Q: A surface that mixes acidic side chains with exposed hydrophobic ones poses a chemical problem: a binder must cover the greasy parts without stranding charges away from water. Here that surface belongs to a VapC family toxin from a type II toxin-antitoxin system of a Candidatus Pacearchaeota archaeon.

The target is: MEKVVRKICLDTDVLINMARDDSRTKEAIEAFDADFYTTTVNVFELWQGHRNGEETMELLEPLIKVGFDEKSAFTAGDIQRNLFNKGDVLDFRDLFIGAVCIRHDLELLTFNLKHFGRLKRFGLKLVRT

The starting antibody Fv is: VH: EVQLQQSGAELVKPGASVKLSCTASGFTITDHYIHWVKQRPEQGLEWIGRIYPGSGSTKYDPKFQGKATITADTSSNSAYLQLSSLTSEDTAVYYCSRSLGANALGYWGQGTLVTVSA VL: DIQMTQSPSSLSASLGGKVTITCKASQDVLIWLAWYQHKPGKGPRLLIHYAKRLQPGIPSRFSGSGSGRDYSFSISNLEPEDIATYYCLQARGLPTFGGGTKLEIK

Backbone model:
Amino acid sequence: MEKVVRKICLDTDVLINMARDDSRTKEAIEAFDADFYTTTVNVFELWQGHRNGEETMELLEPLIKVGFDEKSAFTAGDIQRNLFNKGDVLDFRDLFIGAVCIRHDLELLTFNLKHFGRLKRFGLKLVRT
Amino acid sequence: EVQLQQSGAELVKPGASVKLSCTASGFTITDHYIHWVKQRPEQGLEWIGRIYPGSGSTKYDPKFQGKATITADTSSNSAYLQLSSLTSEDTAVYYCSRSLGANALGYWGQGTLVTVSA
Amino acid sequence: DIQMTQSPSSLSASLGGKVTITCKASQDVLIWLAWYQHKPGKGPRLLIHYAKRLQPGIPSRFSGSGSGRDYSFSISNLEPEDIATYYCLQARGLPTFGGGTKLEIK
Repeated sequence: MEKVVRKICLDTDVLINMARDDSRTKEAIEAFDADFYTTTVNVFELWQGHRNGEETMELLEPLIKVGFDEKSAFTAGDIQRNLFNKGDVLDFRDLFIGAVCIRHDLELLTFNLKHFGRLKRFGLKLVRT
Repeated sequence: EVQLQQSGAELVKPGASVKLSCTASGFTITDHYIHWVKQRPEQGLEWIGRIYPGSGSTKYDPKFQGKATITADTSSNSAYLQLSSLTSEDTAVYYCSRSLGANALGYWGQGTLVTVSA
Repeated sequence: DIQMTQSPSSLSASLGGKVTITCKASQDVLIWLAWYQHKPGKGPRLLIHYAKRLQPGIPSRFSGSGSGRDYSFSISNLEPEDIATYYCLQARGLPTFGGGTKLEIK
């Protein structure tokens, strides 16, 4: 049987903790045998808040970047319509990150499990740590 | 099929400049980083720099600032490496490479030999 | 600028044997490290990405490990086609190669 390669997307909070040399975050990443991704929404979040562009680019360069494309936009729209019809709304940035991960079959590594847990029923896979 | 075809060998004189080409097929260069790598006999591989042709953004190893200029032409789906003020230390094989969406250099051209000789 | 110290610079080993090559970074590169094979007359070949992630089509007798500043690359069950020079490349900062290891099979 051919081994299935895990595809792990690193959320913004994980990337920030990596930049701060957080040992828990580094240990988690070291434990995985996977390809590592982030989304262009995460790139936007890091870039808008950066204090040093060179350091931010160095944090992002090792990661495979995945864009918020047309199919991701339709996925995000379908999810938000469903949530709204049930009186529940998710922040657009978390919604868009989740939609990209669903569309590209990425597992999301995040410390924001409460918000992203709401996307599991739409197909989002969350990394257990 | 992803391919990178590099221009032919160059024999040049010290003090001159040379421009090497790397033409992509099987993908559109505007969507990827294109890297250049130098290989001198017995001295191993050295990363020169990269370009993201979609934006024109470049980055260089400080050792090659002022020596190397990386450009791209999206209409010909090609990237270029220009080397200036050539010396014997510039005699090497030069490779272009496409990343796999990160700094993993997964696809490589065949290399271009540059010989700097009086 | 992150410097990579690769050891040894050359190796000689027997067919069917195992060899191990190491790279030490001047600073923490986490797991953003790759291993390449380079044969004369050809472009380098990516073997391993993210320290231990074997590329598609690369035999399982190639392996990588390590984290932080210390990384290892091994080839087991050596075959004649493994004669090559091997390089690590750190990809956390501006990419830098290790000095290379020339492998010969006796």

How should I read the comparisons?

A: All structures and outcomes here are computed predictions, and none is a measurement. Each design is made from and compared with the baseline, the best design so far. Numbering runs sequentially along each chain. Binder residues are marked VH or VL, and unmarked residues belong to the target.

Q: VL Trp32 lies against Met18, Phe36, Pro62 and Leu63. VL Tyr50 contacts Asp35 and Phe36 and hydrogen-bonds to the backbones of Phe36 and Pro62. What do VL W32V and Y50L do?

A: They bring a large predicted loss, and the Fv can no longer be placed reliably. Smaller aliphatic side chains probably cannot cover this hydrophobic patch as the rings do, though neither change is isolated.

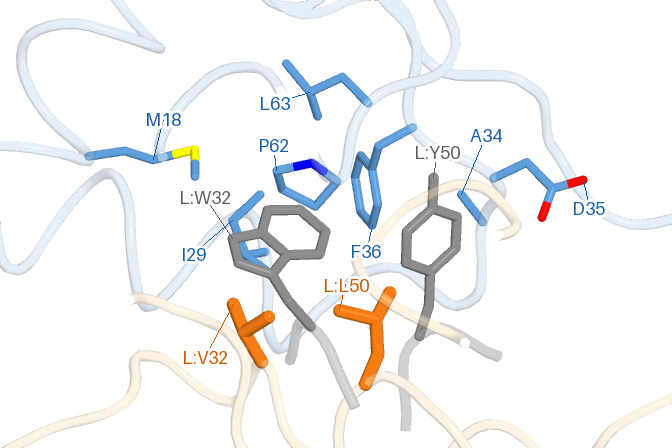
VL W32V and Y50L near Met18, Phe36, Pro62 and Leu63, with old side chains gray, new ones orange and target residues blue. Each close-up shows one of several predicted models, with close polar atoms joined by dashes; the description keeps to bonds found in a majority of the models.

Q: In CDR-L1, VL Leu30 touches Met18, Lys26, Ile29 and Glu30, while VL Ile31 meets Ile29, Glu30 and Phe36. What about VL L30I with I31V?

A: Predicted affinity is higher, and this becomes the baseline. VL Ile30 only grazes Met18, Ile29 and Glu30, and VL Val31 keeps Glu30. Elsewhere, VH Ala102 gains contact with Pro62 and Leu63, so the reshaped loop may let the Fv settle differently.

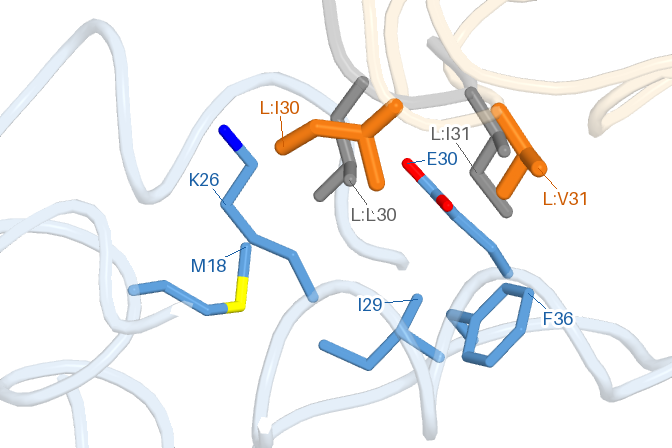
VL L30I and I31V with Met18, Lys26, Ile29, Glu30 and Phe36.

Q: VL Asp28 forms a salt bridge with Lys26 but also sits near the like charge of Glu30. How does VL D28Y fare?

A: It is predicted to be severely damaging, with no dependable binding arrangement. The salt bridge, which tyrosine cannot make, seems to matter more than relief from repulsion.

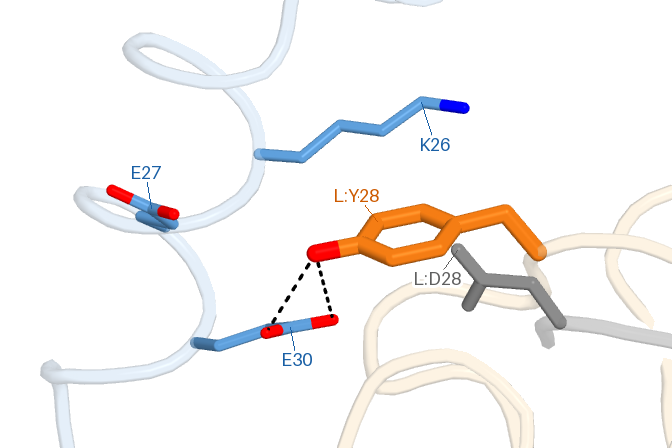
VL D28Y with Lys26, Glu27 and Glu30.

Q: VL Arg53 rests against Val5, Ala34 and Asp35, and VL Ala91 just reaches Pro62. What follows from VL R53K and A91Q?

A: Predicted affinity is much lower. VL Lys53 only brushes Val5, Asp33 and Asp35, while VL Gln91 still hardly meets Pro62. Lysine may be a poor substitute for arginine's broad guanidinium group along this strand, but the larger glutamine could also contribute.

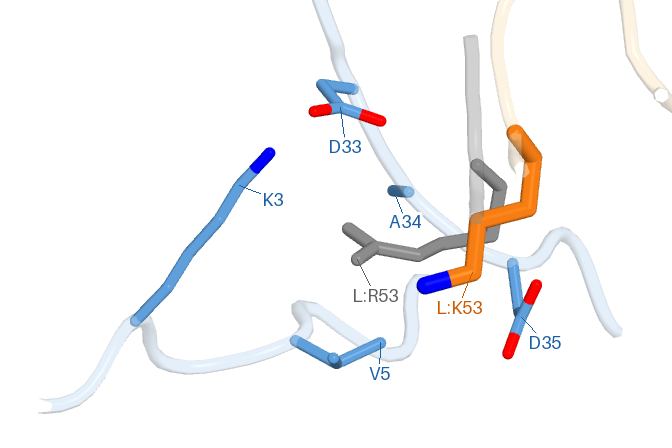
VL R53K with Val5, Asp33, Ala34 and Asp35.

Q: In CDR-H3, VH Ala102 sits against Pro62 and Leu63. What happens with VH A102G?

A: This is a predicted gain, and it is carried forward. The glycine lightly touches Glu61, Pro62, Leu63 and Ile64. These contacts do not explain the gain, although removing the methyl group may let the backbone fit more comfortably.

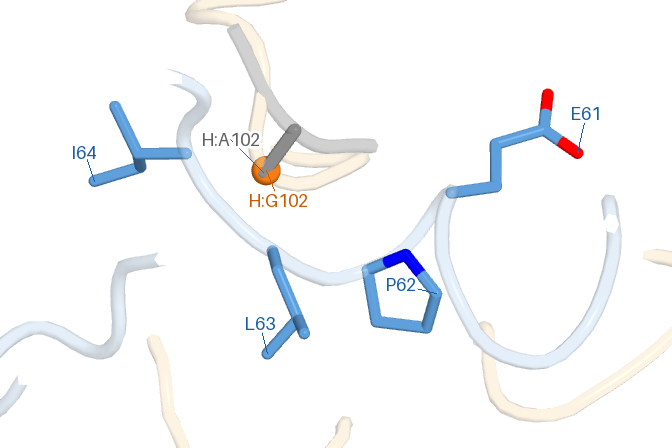
VH A102G with Glu61, Pro62, Leu63 and Ile64.

Q: VH Gly101 grazes Ile64, and VL Ile30 grazes Met18, Ile29 and Glu30. What of VH G101S with VL I30V?

A: The predicted loss is large. VH Ser101 hydrogen-bonds to Asp35 and contacts Ile64, and VL Val30 meets Lys26. However, VL Tyr50 loses its hydrogen bonds to the target backbone, so the new contacts may come at the expense of better ones.

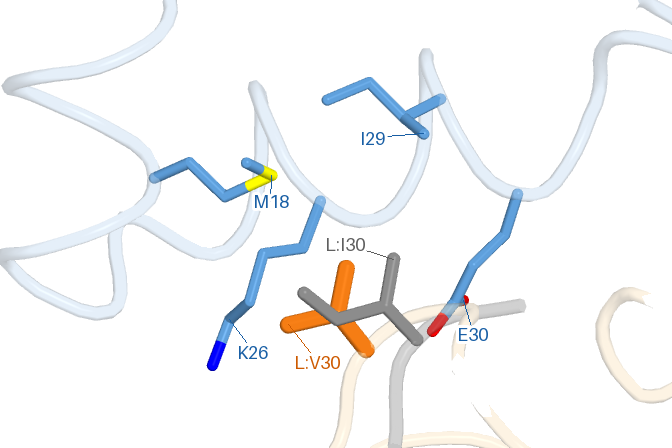
VL I30V with Met18, Lys26, Ile29 and Glu30.

Q: VH Tyr33 lightly touches Met57 and Glu61, and VH Arg50 makes a salt bridge with Glu61. How do VH Y33V and R50K compare?

A: They are predicted to be very damaging, and no trustworthy complex emerges. Lysine keeps the charge but may lack the reach and geometry that Glu61 needs. The missing ring may matter too.

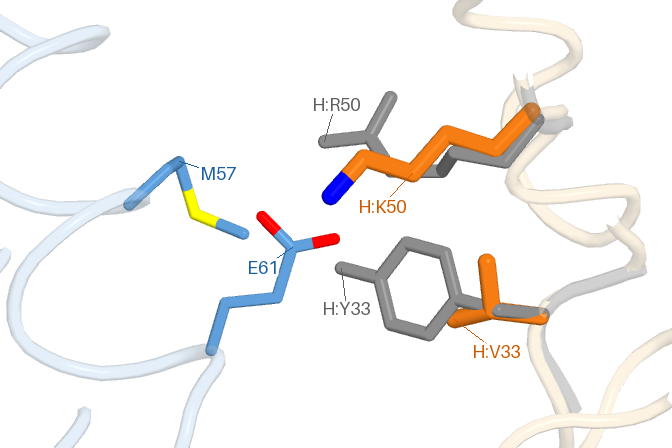
VH Y33V and R50K, laid onto the earlier design's pose, with Met57 and Glu61.

Q: VH Asn103 contacts Glu61, while VL Tyr50 lies against Asp35 and Phe36 and bonds to the Phe36 and Pro62 backbones. What about VH N103R with VL Y50F?

A: Predicted affinity falls sharply, and the placement is too uncertain to read contacts from. Arginine may crowd the loop, and phenylalanine lacks the hydrogen-bonding hydroxyl. Either could be responsible.

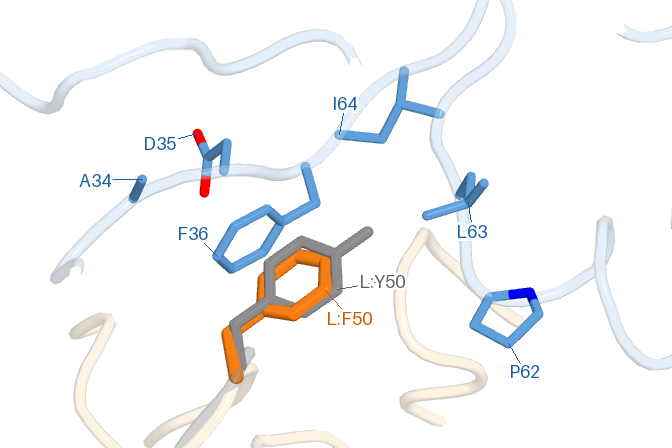
VL Y50F with Asp35, Phe36, Pro62 and neighboring target residues.

Q: VH Tyr33 has only glancing contact with Met57 and Glu61. What does VH Y33F do alone?

A: It gives a predicted loss. The phenylalanine holds no lasting target contact, and VH Asn103 loses contact with Glu61. The hydroxyl may help organize this polar corner.

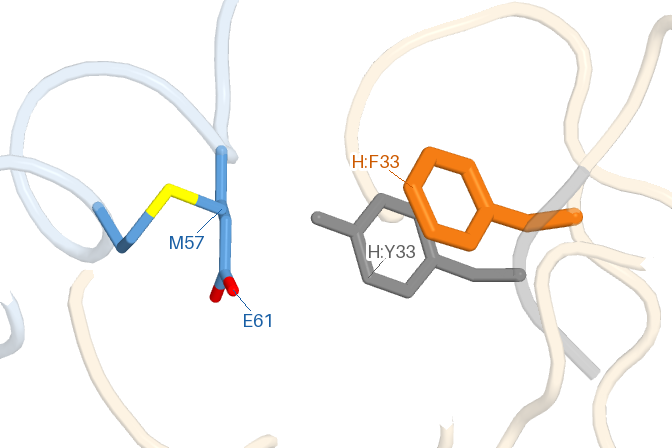
VH Y33F with Met57 and Glu61.

Q: VH Gly101 still just reaches Ile64, as VL Ile30 does Met18, Ile29 and Glu30. Suppose the changes are VH G101R and VL I30M?

A: Predicted affinity is far lower. VH Arg101 pairs with Asp35 and touches Ile64, and VL Met30 lies against Met18, Lys26 and Ile29. Meanwhile, VH Lys59 loses its salt bridge to Glu58 and VL Tyr50 its bond to the Pro62 backbone, suggesting that the longer side chains shift the interface.

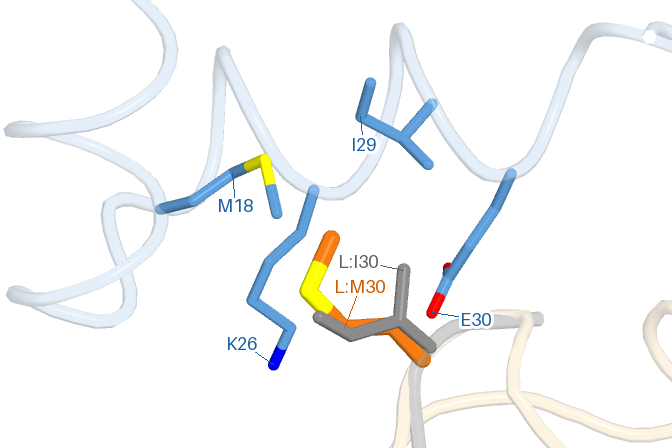
VL I30M with Met18, Lys26, Ile29 and Glu30.

Q: And VH G101Y alone, replacing that same glycine beside Ile64?

A: That is a large predicted loss. The ring does settle against Ile64, but VL Asp28 comes near the like charge of Asp21. The contacts hardly explain so large a drop; perhaps the loop accommodates a bulky ring poorly.

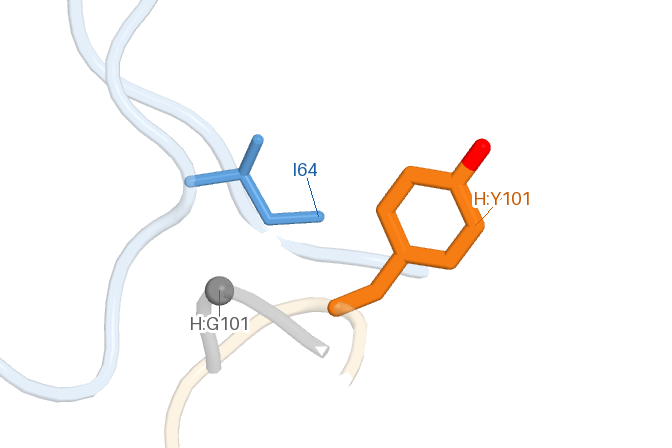
VH G101Y with Ile64, the old binder laid onto the new pose.

Q: In CDR-L3, neither VL Leu94 nor VL Pro95 touches the target consistently. What comes of VL L94P and P95R?

A: The pair is predicted to be advantageous and joins the baseline. VL Pro94 rests against Glu58, and VL Arg95 forms a salt bridge with Glu61. VH Gly102 gains a backbone hydrogen bond with Pro62, though VL Tyr50 loses its bond to Phe36. Added positive charge plausibly suits this acidic helix, but the credit belongs to the changes jointly.

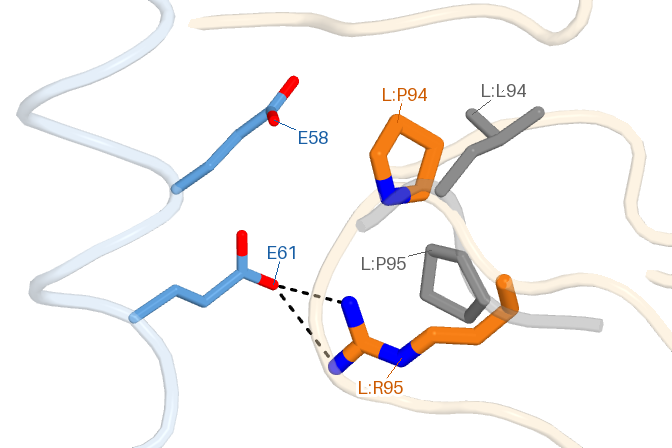
VL L94P and P95R with Glu58 and Glu61.

Q: VH Gly102 now has that bond to Pro62. VL Arg53 touches Val5, pairs with Asp33 and Asp35, and hydrogen-bonds to the Ala34 backbone. What about VH G102I with VL R53M?

A: Predicted affinity is lower. VH Ile102 contacts Ile64 but lacks the backbone bond, and VL Met53 lies against Val5, Asp33 and Ala34 without salt bridges. Nonpolar contact apparently does not repay the lost polar interactions.

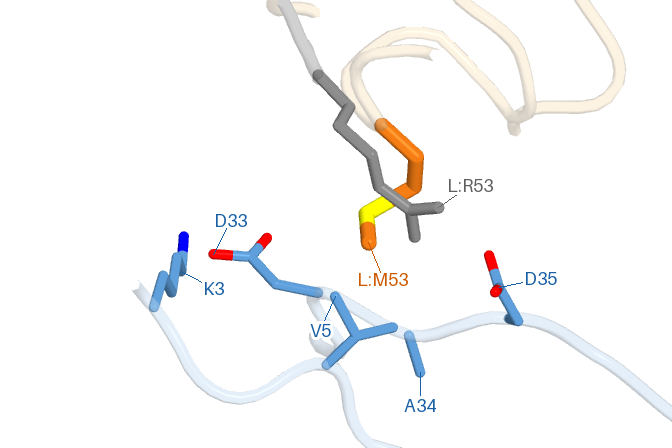
VL R53M with Val5, Asp33, Ala34 and Asp35.

Q: VL Val31 contacts Ile29, Glu30 and Phe36, and VL Tyr50 also leans on Phe36. How do VL V31T and Y50T fare?

A: Together they are predicted to be strongly damaging. VL Thr31 only skims the same residues, while VL Thr50 still meets Phe36. Small polar side chains probably cover this hydrophobic patch less well.

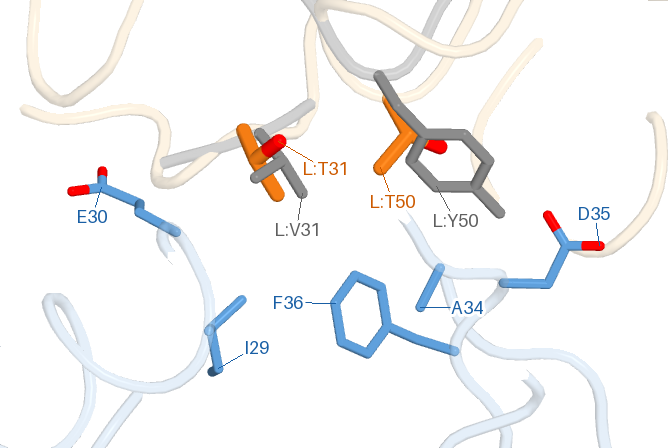
VL V31T and Y50T with Ile29, Glu30, Ala34, Asp35 and Phe36.

Q: VH Tyr33 now rests against Glu61, and VL Lys52 brushes Glu30. What do VH Y33R and VL K52R give?

A: They give a predicted loss. VH Arg33 forms a salt bridge with Glu61 but approaches the positive Lys65. VL Arg52 bonds to the Glu30 and Phe32 backbones and touches Asp33. Repulsion, along with loss of the bond between VH Gly102 and Pro62, may outweigh these additions.

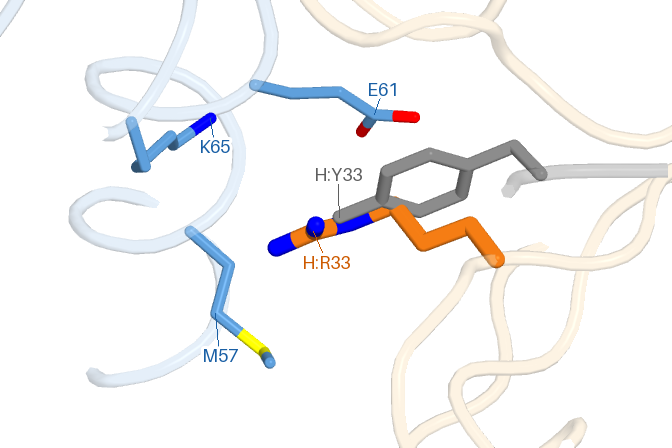
VH Y33R with Met57, Glu61 and Lys65.

Q: With VH Tyr33 against Glu61 in this baseline, how does VH Y33F behave?

A: Here the predicted loss is large. The ring contacts Met57 and Glu61, while VL Asp28 and VL Arg92 approach the like charges of Glu30 and Lys26. The hydroxyl again seems useful, though no direct hydrogen bond accounts for it.

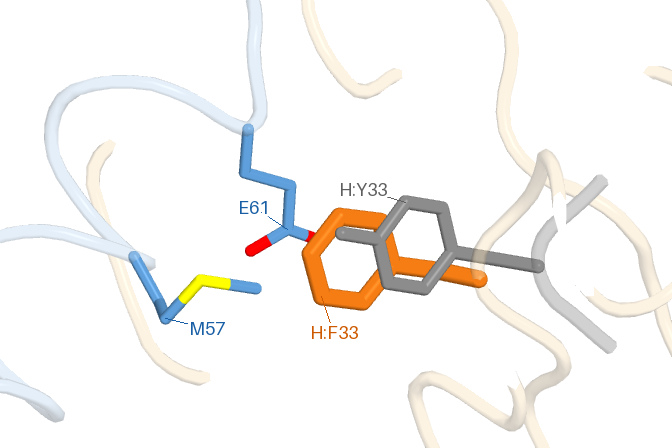
VH Y33F beside Met57 and Glu61.

Q: VH Gly101 lightly touches Pro62 and Ile64. What does VH G101P do?

A: Predicted affinity is higher, and the change is kept. The proline nestles against Ile64. Serine, arginine and tyrosine also reach Ile64 in losing designs on an earlier baseline, so that contact alone is unlikely to be the reason. Proline's compact ring may hold the loop in a suitable shape.

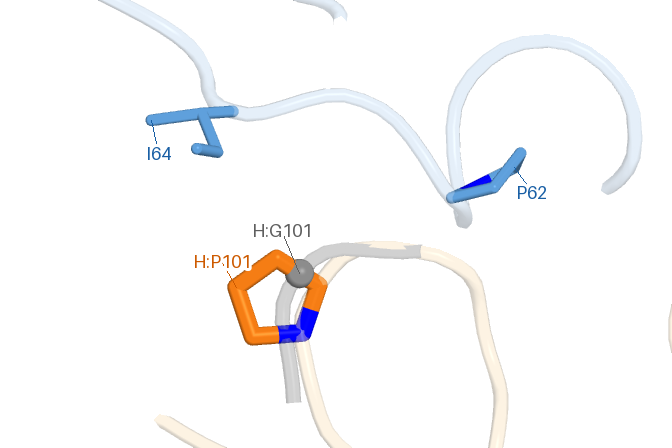
VH G101P with Pro62 and Ile64.

Q: Which design is best overall?

A: It is this latest baseline, with VH G101P and A102G and VL L30I, I31V, L94P and P95R. Its predicted affinity is far higher than that of the starting design, and its interface is modelled with confidence.

Its sequence is: VH: EVQLQQSGAELVKPGASVKLSCTASGFTITDHYIHWVKQRPEQGLEWIGRIYPGSGSTKYDPKFQGKATITADTSSNSAYLQLSSLTSEDTAVYYCSRSLPGNALGYWGQGTLVTVSA VL: DIQMTQSPSSLSASLGGKVTITCKASQDVIVWLAWYQHKPGKGPRLLIHYAKRLQPGIPSRFSGSGSGRDYSFSISNLEPEDIATYYCLQARGPRTFGGGTKLEIK

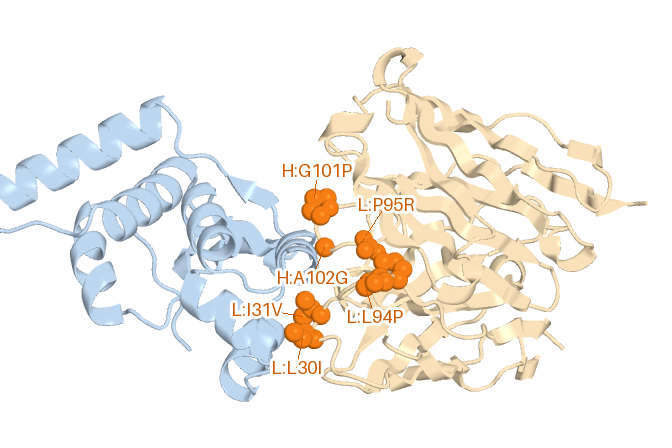
The whole final complex, with the target pale blue, the binder pale orange and side chains that differ from the start as orange spheres.

Q: What does this target want from a binder?

A: The predictions favor a hydrophobic center bordered by matched charges. Aromatic VL Trp32 and Tyr50 cover Phe36, while branched VL Ile30 and Val31 lie around Ile29. On the acidic helix, VH Lys59 pairs with Glu54 and Glu58, and VL Arg95 with Glu61. VL Arg53 pairs with Asp33 and Asp35, VL Arg92 with Asp21, and VL Asp28 with Lys26. Beside Pro62 and Ile64, they favor compact VH Pro101 and Gly102.

Single changes argue against removing the charge of VL Asp28 or the hydroxyl of VH Tyr33, and against tyrosine at VH position 101. Paired changes caution, less specifically, against shrinking the VL aromatics, replacing VH Arg50 or VL Arg53, and putting long side chains into CDR-H3, where a new contact can cost existing ones.